# Matching Charge and Grease on a Helical Surface of a Threonine Transporter

The target is a threonine transporter from Bacteroidota, and the sequence used here may be only one of its domains. The site poses a mixed chemical problem. Greasy side chains (L116, L117, I124, W125) share helical surface with acids (D109, E113, E114, E128), and polar residues such as N24, T105 and T121 lie among them. A binder must cover the grease and also answer the negative charge.

Target sequence: MNNYIIHPFNNKIETGLRILSVLNATYPKSYDLQSIVYLDYLTVHSGDFDFKMISLHPSVQNRKGELLIRREMILSSIDLFIEKGLIEKLYTDQGIEYIASDQSTTFLDTLSEEYLLNLQTRSIWVNEYLENLNSKTLKEIMMDFIKNGNSNLDII

The binder is an 82-residue helical miniprotein that meets the site with its helices 2 and 4. In the starting model, Y30, V33 and A34 on helix 2 lie against the greasy patch, while R31 and R35 pair with target E128. On helix 4, R68, R71 and R74 face D109 and E113, and L75 and L78 rest nearby.

Starting binder sequence: QEERAERSSGDSPAARAVRARLRALFRQLYRAVAREDREARSAVIEELIDVLSEGLREFPDDPALRRRAERLRRLAALLERQ

Backbone model:
Amino acid sequence: MNNYIIHPFNNKIETGLRILSVLNATYPKSYDLQSIVYLDYLTVHSGDFDFKMISLHPSVQNRKGELLIRREMILSSIDLFIEKGLIEKLYTDQGIEYIASDQSTTFLDTLSEEYLLNLQTRSIWVNEYLENLNSKTLKEIMMDFIKNGNSNLDII
Amino acid sequence: QEERAERSSGDSPAARAVRARLRALFRQLYRAVAREDREARSAVIEELIDVLSEGLREFPDDPALRRRAERLRRLAALLERQ
């Protein structure tokens, strides 16, 4: 009973599935924690970035606060998925990065066809959004978005 | 136990290569779906069928290959209704 109230949209498992899906879609790329936080933000709030997309989570006014809260859940989810052998930690010249493991496809195959299709096509949309940024980085886009909010996109 | 005696069929370089090809092809399938590219979708499904058929001929008891084949059948049926 109380568990349903505590974790409506951001439980550790659902968060880990979204992250694993994006890591699968971008394979063999690896990402540091902050980049994963931004990728998941793009995943759950995709409607804020493309009006053709329907967001997975409701919009939140305090975007900076939301990212700080989500960072803790995301790290917890990554640690769980590393423990399960689904995500691997890499020690790179740029620091700690994360990548989907070889076993991740076996796990994703346990999901229903509709759920997996929806998850993977959204993660592909995220990857293609990144590829179309040209001269800007993910971090630059997200920093601008957090500072300016949706109201800046509506005002000239 | 007994599945560990079958480990060589599942862990061989050839079996790993088939599974890697399948991983890449499924990613291409989801890309074709996301782009609404039906021609690419059909082409990738045909290649998936070929790779899975060959893989299951070589490794008929590989549970990962069996799951991927079942996944493909269900995904293809779902996509045909759309």
């Amino acid at each position: 009973m109380n568990n349903y109230i505590i974790h409506p949209f951001n439980n550790k498992i659902e968060t880990g599935l979204r992250i694993l899906s994006v890591l699968n879609a971008t394979y063999p790329k690896s990402y540091d924690l902050q980049s994963i936080v931004y990728l998941d933000y793009l995943t759950v709030h995709s409607g804020d970035f493309d009006f053709k997309m329907i967001s997975l989570h409701p919009s939140v006014q305090n975007r900076k606060g939301e990212l700080l809260i989500r960072r803790e859940m995301i790290l917890s989810s990554i640690d769980l998925f590393i423990e399960k052998g689904l995500i691997e930690k890499l020690y790179t010249d740029q620091g700690i990065e994360y990548i989907a493991s070889d076993q991740s496809t076996t796990f994703l195959d346990t999901l229903s066809e509709e759920y997996l299709l929806n998850l993977q096509t959204r993660s592909i949309w995220v990857n293609e959004y990144l590829e179309n940024l040209n001269s800007k980085t993910l971090k630059e886009i997200m920093m601008d978005f957090i500072k300016n909010g949706n109201s800046n996109l509506d005002i000239i | 136990q007994e599945e560990r005696a079958e480990r060589s069929s599942g862990d061989s370089p050839a079996a790993r290569a088939v599974r890697a090809r399948l991983r890449a092809l499924f990613r291409q399938l989801y890309r074709a779906v996301a782009r609404e590219d039906r021609e690419a979708r059909s082409a990738v499904i045909e290649e998936l069928i070929d790779v899975l058929s060959e893989g299951l001929r070589e490794f008929p008891d590989d549970p990962a290959l069996r799951r991927r084949a079942e996944r493909l059948r269900r995904l293809a049926a779902l996509l045909e209704r759309q």

Structures and binding outcomes alike are computed predictions; no measurement has confirmed them. Each step below tests a substitution on the current lead, which is the best-ranked design up to that point.

## 1. R to Y at position 71

Benchmarked against the current lead, here the starting design, the variant with R to Y at position 71 is predicted to rank about equally for binding. The lead does not change.

Position 71 is on binder helix 4. R71 forms salt bridges with target D109 and E113, and its side chain hydrogen-bonds to the backbone of D109 and L111. Y71 gives up all of these and keeps only packing against E113 and L116. Neighboring R67 now packs on D109. Losing so much polar contact at no predicted cost suggests that the arginine's charge is not essential here, perhaps because R68 and R74 also serve the acids.

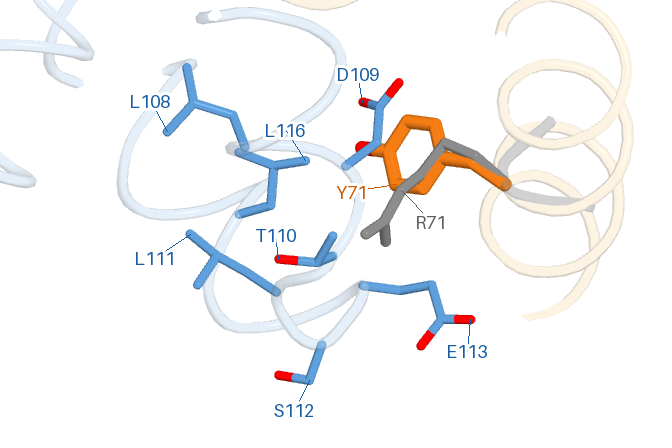
R to Y at position 71, with the old side chain in gray, the new one in orange and target residues including D109, E113 and L116 in blue. These views use one predicted model apiece and draw its polar contacts as dashes; the discussion ignores those that don't recur across predictions.

## 2. R to S at position 67

With R to S at position 67, the association of this binder with the target is predicted to improve. The substitution is carried forward, and the lead now has S67.

This residue is also on helix 4. R67 does little in the lead, making only marginal contact with target T106. S67 packs on D109 and hydrogen-bonds to it, and on helix 2 R27 gains packing against I124. A likely reason is that a small hydroxyl side chain can sit close to the acid where the long arginine found no firm partner.

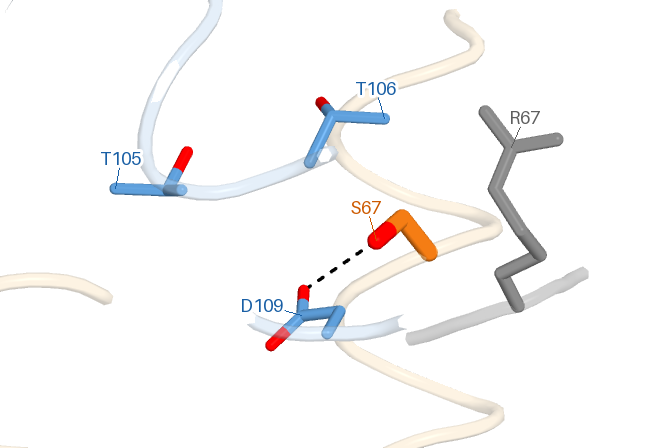
R to S at position 67, shown with target residues T105, T106 and D109.

## 3. R to K at position 31

The modeled complex suggests that R to K at position 31, compared with the current lead, loosens binding to the target. R31 stays.

R31, on helix 2, packs on target I124 and forms a salt bridge with E128. K31 still packs on I124, but the salt bridge is gone. Both side chains are positively charged, so charge alone does not secure this pairing. Arginine's larger, flatter charged group probably suits the site better.

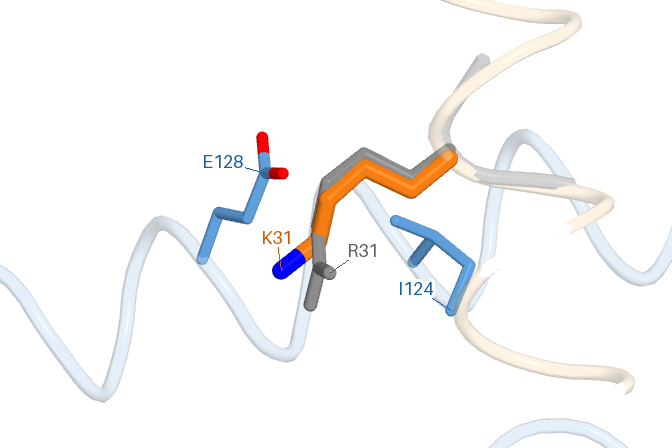
R to K at position 31, shown with target residues I124 and E128.

## 4. R to K at position 68

Benchmarked against the current lead, the variant with R to K at position 68 is predicted to rank far lower for binding. R68 is retained.

R68 reaches from helix 4 to form a salt bridge with target D109, and K68 forms one too. The modeled pose shifts, however: R27 loses its packing on A25, while Y30 gains contact with T121. The preserved salt bridge means that the local contacts do not explain so large a drop. The shift hints that the site is sensitive to more than the charge at this position.

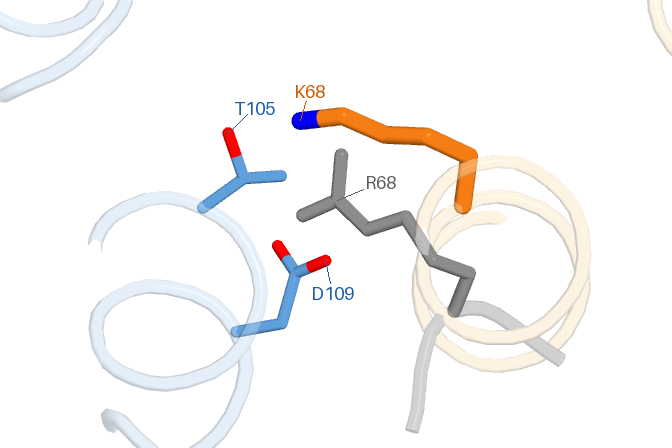
R to K at position 68, shown with target residues T105 and D109.

## 5. R to P at position 68

With R to P at position 68, the association of this binder with the target is predicted to deteriorate severely. The lead keeps R68.

The salt bridge between R68 and target D109 has no replacement, and the model cannot place P68 reliably at the interface. Proline has no charge to offer the acid and is also a poor fit within a helix, so both the contact and the helix that presents it may suffer.

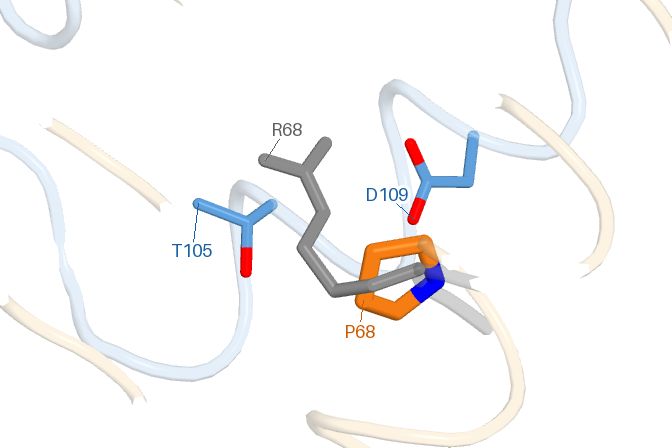
R to P at position 68, shown with target residues T105 and D109.

## 6. R to Y at position 68

The modeled complex suggests that R to Y at position 68, compared with the current lead, greatly loosens binding to the target. R68 remains in place.

Y68 turns to target T105, packing on it and hydrogen-bonding to it, and the salt bridge with D109 disappears. The neighborhood rearranges as well. R23 gains a salt bridge with D102, but R71 loses its packing on D109 and exchanges a hydrogen bond to that residue's backbone for one to the backbone of T105. R27 no longer packs on I124. An aromatic ring can make contacts here, but it apparently does not compensate for a positive charge facing D109.

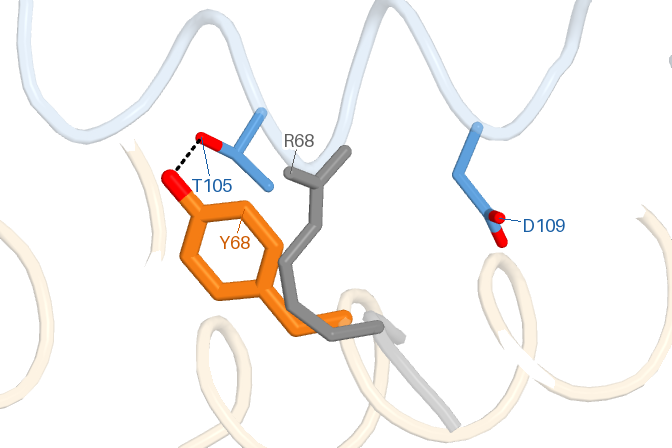
R to Y at position 68, shown with target residues T105 and D109.

## 7. R to T at position 68

Benchmarked against the current lead, the variant with R to T at position 68 is predicted to rank far lower for binding. The arginine is kept.

The salt bridge with target D109 is lost again, and T68 has no dependable placement in the model. Threonine is short and uncharged, so it probably cannot take over the arginine's role opposite the acid.

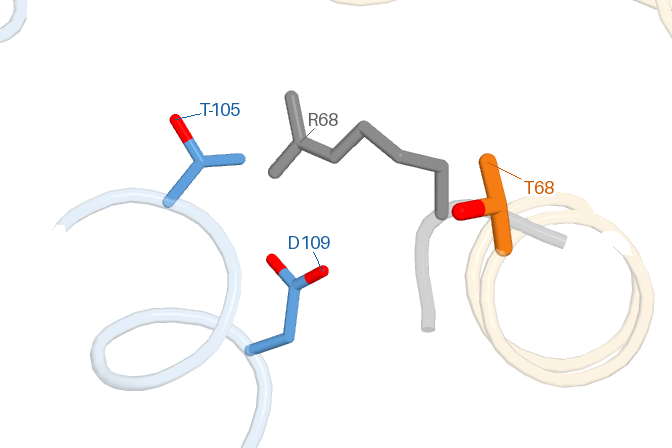
R to T at position 68, shown with target residues T105 and D109.

## 8. Y to N at position 30

With Y to N at position 30, the association of this binder with the target is predicted to deteriorate sharply. Y30 stays in the lead.

Y30 lies on helix 2 and packs on target L117 and Q120. The model gives no trustworthy position for N30, so neither contact can be counted on. Asparagine is smaller and more polar than tyrosine, a poor exchange next to a leucine-rich surface.

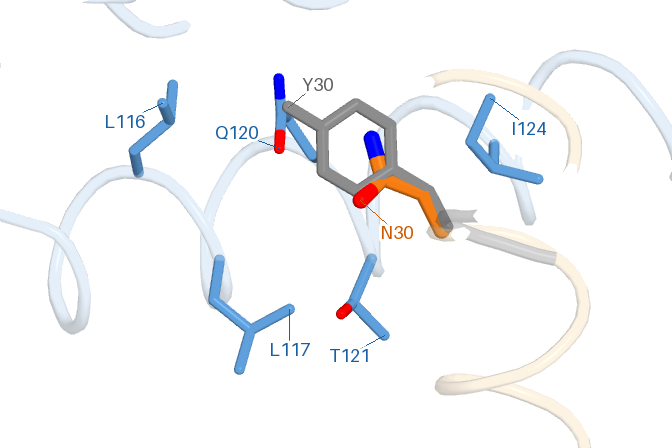
Y to N at position 30, shown with target residues L116, L117, Q120, T121 and I124.

## 9. L to I at position 78

The modeled complex suggests that L to I at position 78, compared with the current lead, loosens binding to the target. L78 is kept.

L78, on helix 4, packs on target E113 and E114. I78 retains E113 but loses E114. The two side chains are equally greasy and similar in size, so the difference probably lies in shape: isoleucine branches closer to the backbone and may cover this spot less well.

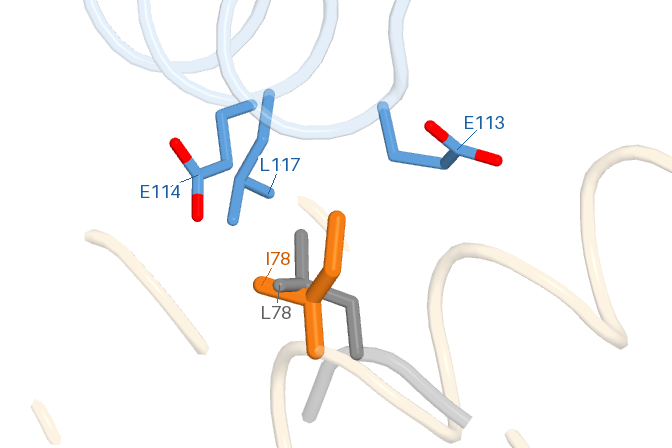
L to I at position 78, shown with target residues E113, E114 and L117.

## 10. R to Q at position 23

Benchmarked against the current lead, the variant with R to Q at position 23 is predicted to rank far lower for binding. R23 is retained.

R23, on helix 2, hydrogen-bonds to target N24 and packs on Y27. Q23 has only glancing contact with N24, Y27 and T105. Farther away, S67 loses its packing on D109. Glutamine is shorter and uncharged, so it may lack the reach to hold both partners.

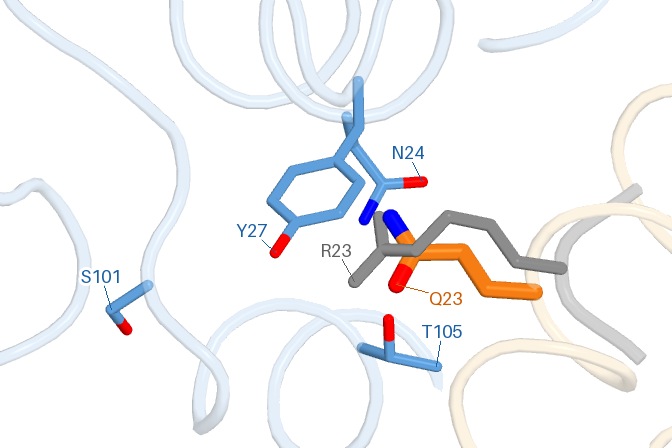
R to Q at position 23, shown with target residues N24, Y27, S101 and T105.

## 11. A to L at position 34

With A to L at position 34, the association of this binder with the target is predicted to improve. The substitution is carried forward, so the lead now combines S67 and L34.

A34, on helix 2, touches only target T121. L34 packs instead on I124 and W125, and Y30 picks up the contact with T121. S67 loses its packing on D109, yet the overall prediction still favors the change. The larger greasy side chain plausibly buries more of this nonpolar surface than alanine can.

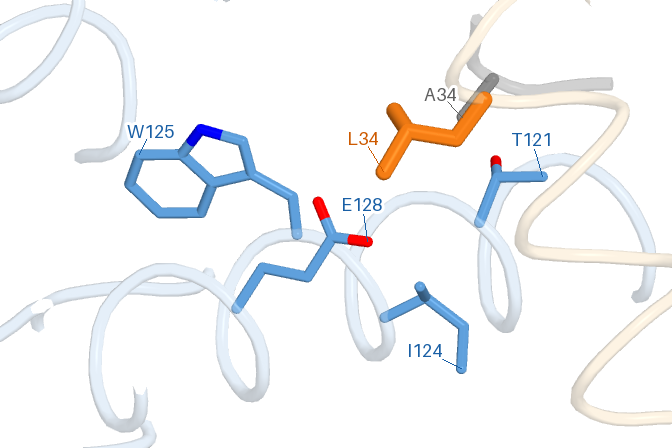
A to L at position 34, shown with target residues T121, I124, W125 and E128.

## 12. R to Q at position 27

The modeled complex suggests that R to Q at position 27, compared with the current lead, leaves binding to the target about the same. The lead keeps R27.

R27, on helix 2, packs on target A25 and I124, and its side chain hydrogen-bonds to the backbone of Y27. Q27 keeps I124, loses A25 and hydrogen-bonds to the backbone of N24 instead, while R23 gains a hydrogen bond to N24. One polar contact replaces another, which suggests that a full positive charge is not required here.

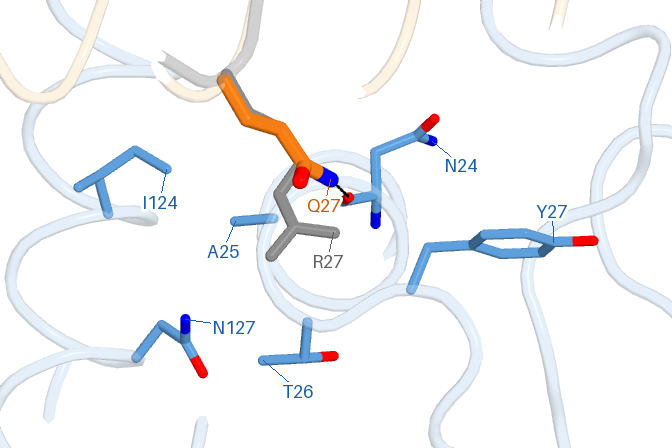
R to Q at position 27, shown with target residues including N24, A25, Y27 and I124.

## 13. A to I at position 64

Benchmarked against the current lead, the variant with A to I at position 64 is predicted to rank about equally for binding. A64 stays.

A64, on helix 4, makes only slight contact with target T106. I64 packs on it properly, and R23 gains a hydrogen bond to N24, but Y30 loses its contact with T121. The added bulk finds a partner, though the gain may be offset by the loss elsewhere.

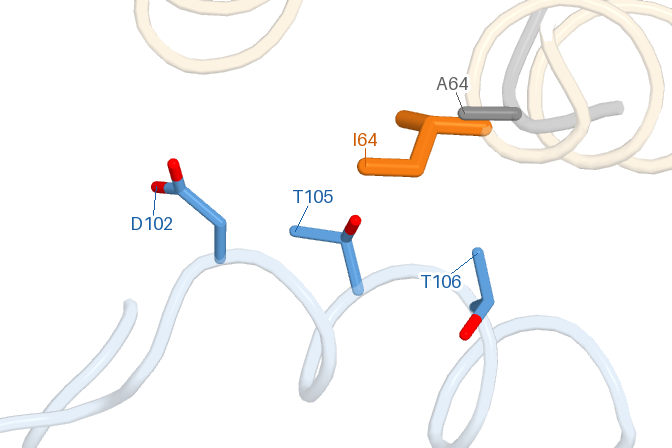
A to I at position 64, shown with target residues D102, T105 and T106.

## 14. R to Q at position 68

With R to Q at position 68, the association of this binder with the target is predicted to deteriorate. R68 remains.

In the current lead, R68 packs on target T105 and forms a salt bridge with D109. Q68 keeps a hydrogen bond to D109 but loses the charge pairing and the packing on T105. A neutral polar group can still engage the acid, but probably more weakly than a charged one.

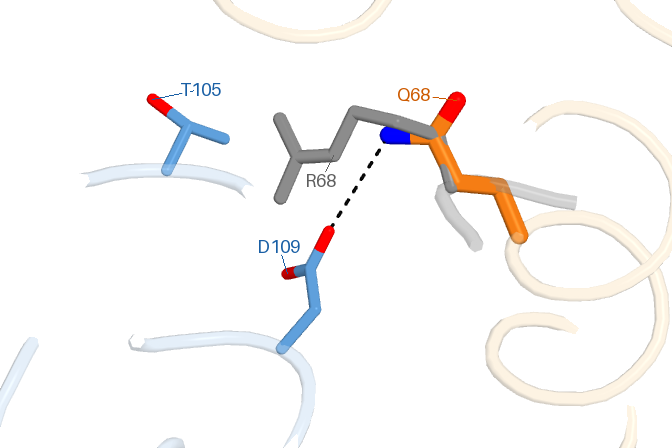
R to Q at position 68, shown with target residues T105 and D109.

## 15. R to T at position 71

The modeled complex suggests that R to T at position 71, compared with the current lead, greatly tightens binding to the target. The substitution is carried forward, and the lead now has S67, L34 and T71.

R71 had a salt bridge with target D109, packing on D109 and L116, and side-chain hydrogen bonds to the backbone of D109 and L111. T71 keeps packing on D109 and hydrogen-bonds to it. Around it, S67 regains packing on D109, L75 packs on E113 and L78 reaches L117. A short polar side chain may leave room for these neighbors, though the size of the gain is more than the contacts alone can account for.

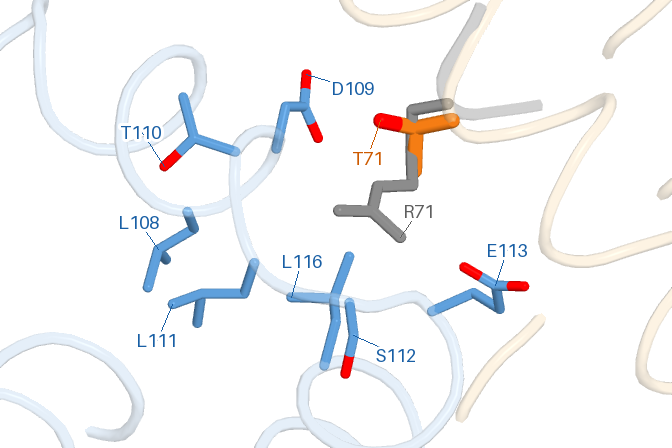
R to T at position 71, shown with target residues including D109, L111, E113 and L116.

## 16. Y to H at position 30

Benchmarked against the current lead, the variant with Y to H at position 30 is predicted to rank far lower for binding. Y30 is retained.

Y30 packs on target L117, Q120 and T121. H30 has only a faint contact with T121, and the modeled pose shifts. Histidine is aromatic too, but it is smaller and more polar, so an aromatic ring by itself does not seem enough to cover this patch.

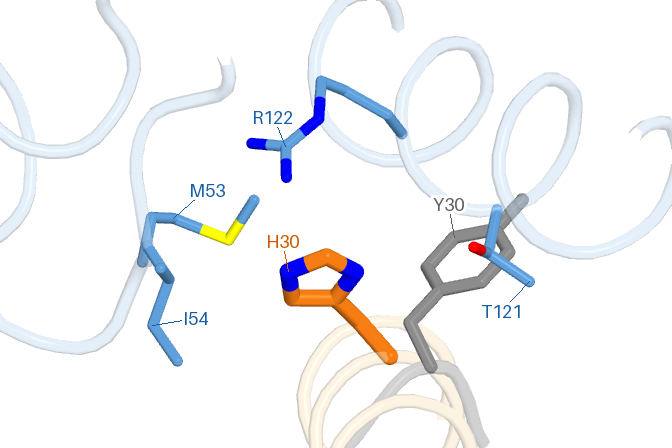
Y to H at position 30, with the old binder laid onto the new pose and target residues M53, I54, T121 and R122 shown.

## The final design

The best-ranked design is the starting binder with three substitutions: R to S at position 67, A to L at position 34 and R to T at position 71. It is predicted to bind far better than the start, and its modeled interface is confident. S67, R68 and T71 all engage target D109, while R74 pairs with E113 and hydrogen-bonds through its side chain to the backbone of D109 and L111. Whether it binds in reality is unknown.

Final binder sequence: QEERAERSSGDSPAARAVRARLRALFRQLYRAVLREDREARSAVIEELIDVLSEGLREFPDDPALRSRAETLRRLAALLERQ

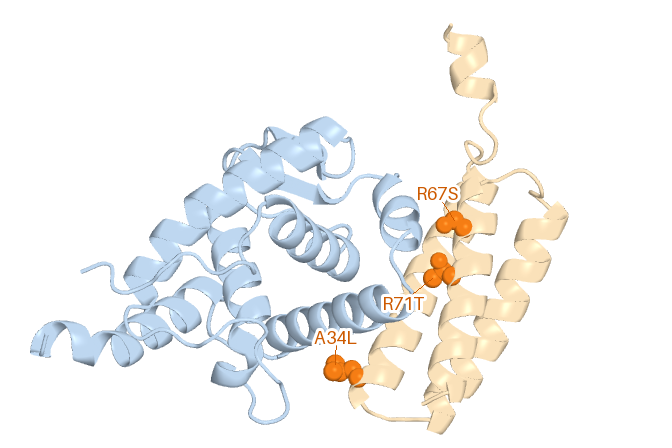
The whole final complex, with the target in pale blue, the binder in pale orange and the side chains that differ from the start as orange spheres.

## What this target wants from a binder

The predictions favor a binder that divides its work between two helices. Helix 2 should cover the greasy surface. Position 30 needs a tyrosine against L117, Q120 and T121, since the smaller, more polar asparagine and histidine both fare far worse. Position 34 favors leucine over alanine, facing I124 and W125.

Around the acids, the positive charge has to be in the right places. Position 68 calls for arginine opposite D109: lysine, glutamine, threonine, tyrosine and proline all rank lower, even though lysine keeps the salt bridge and glutamine a hydrogen bond. Position 31 also prefers arginine to lysine, beside E128, and position 23 prefers arginine to glutamine, near N24 and Y27. Position 27 is more tolerant, with glutamine doing about as well as arginine.

More arginine is not always better. Position 67 favors serine, and position 71 favors threonine, both small hydroxyl side chains beside D109. Tyrosine at 71 only matched arginine, but it was tested in the starting design, before the other two substitutions, so its comparison with threonine is indirect. On the rest of helix 4, position 78 prefers leucine to isoleucine, and extra bulk at position 64 brings no predicted gain.

The things to avoid, then, are small or strongly polar residues at position 30, any tested replacement for R68, and the assumption that an acidic surface rewards every added positive charge.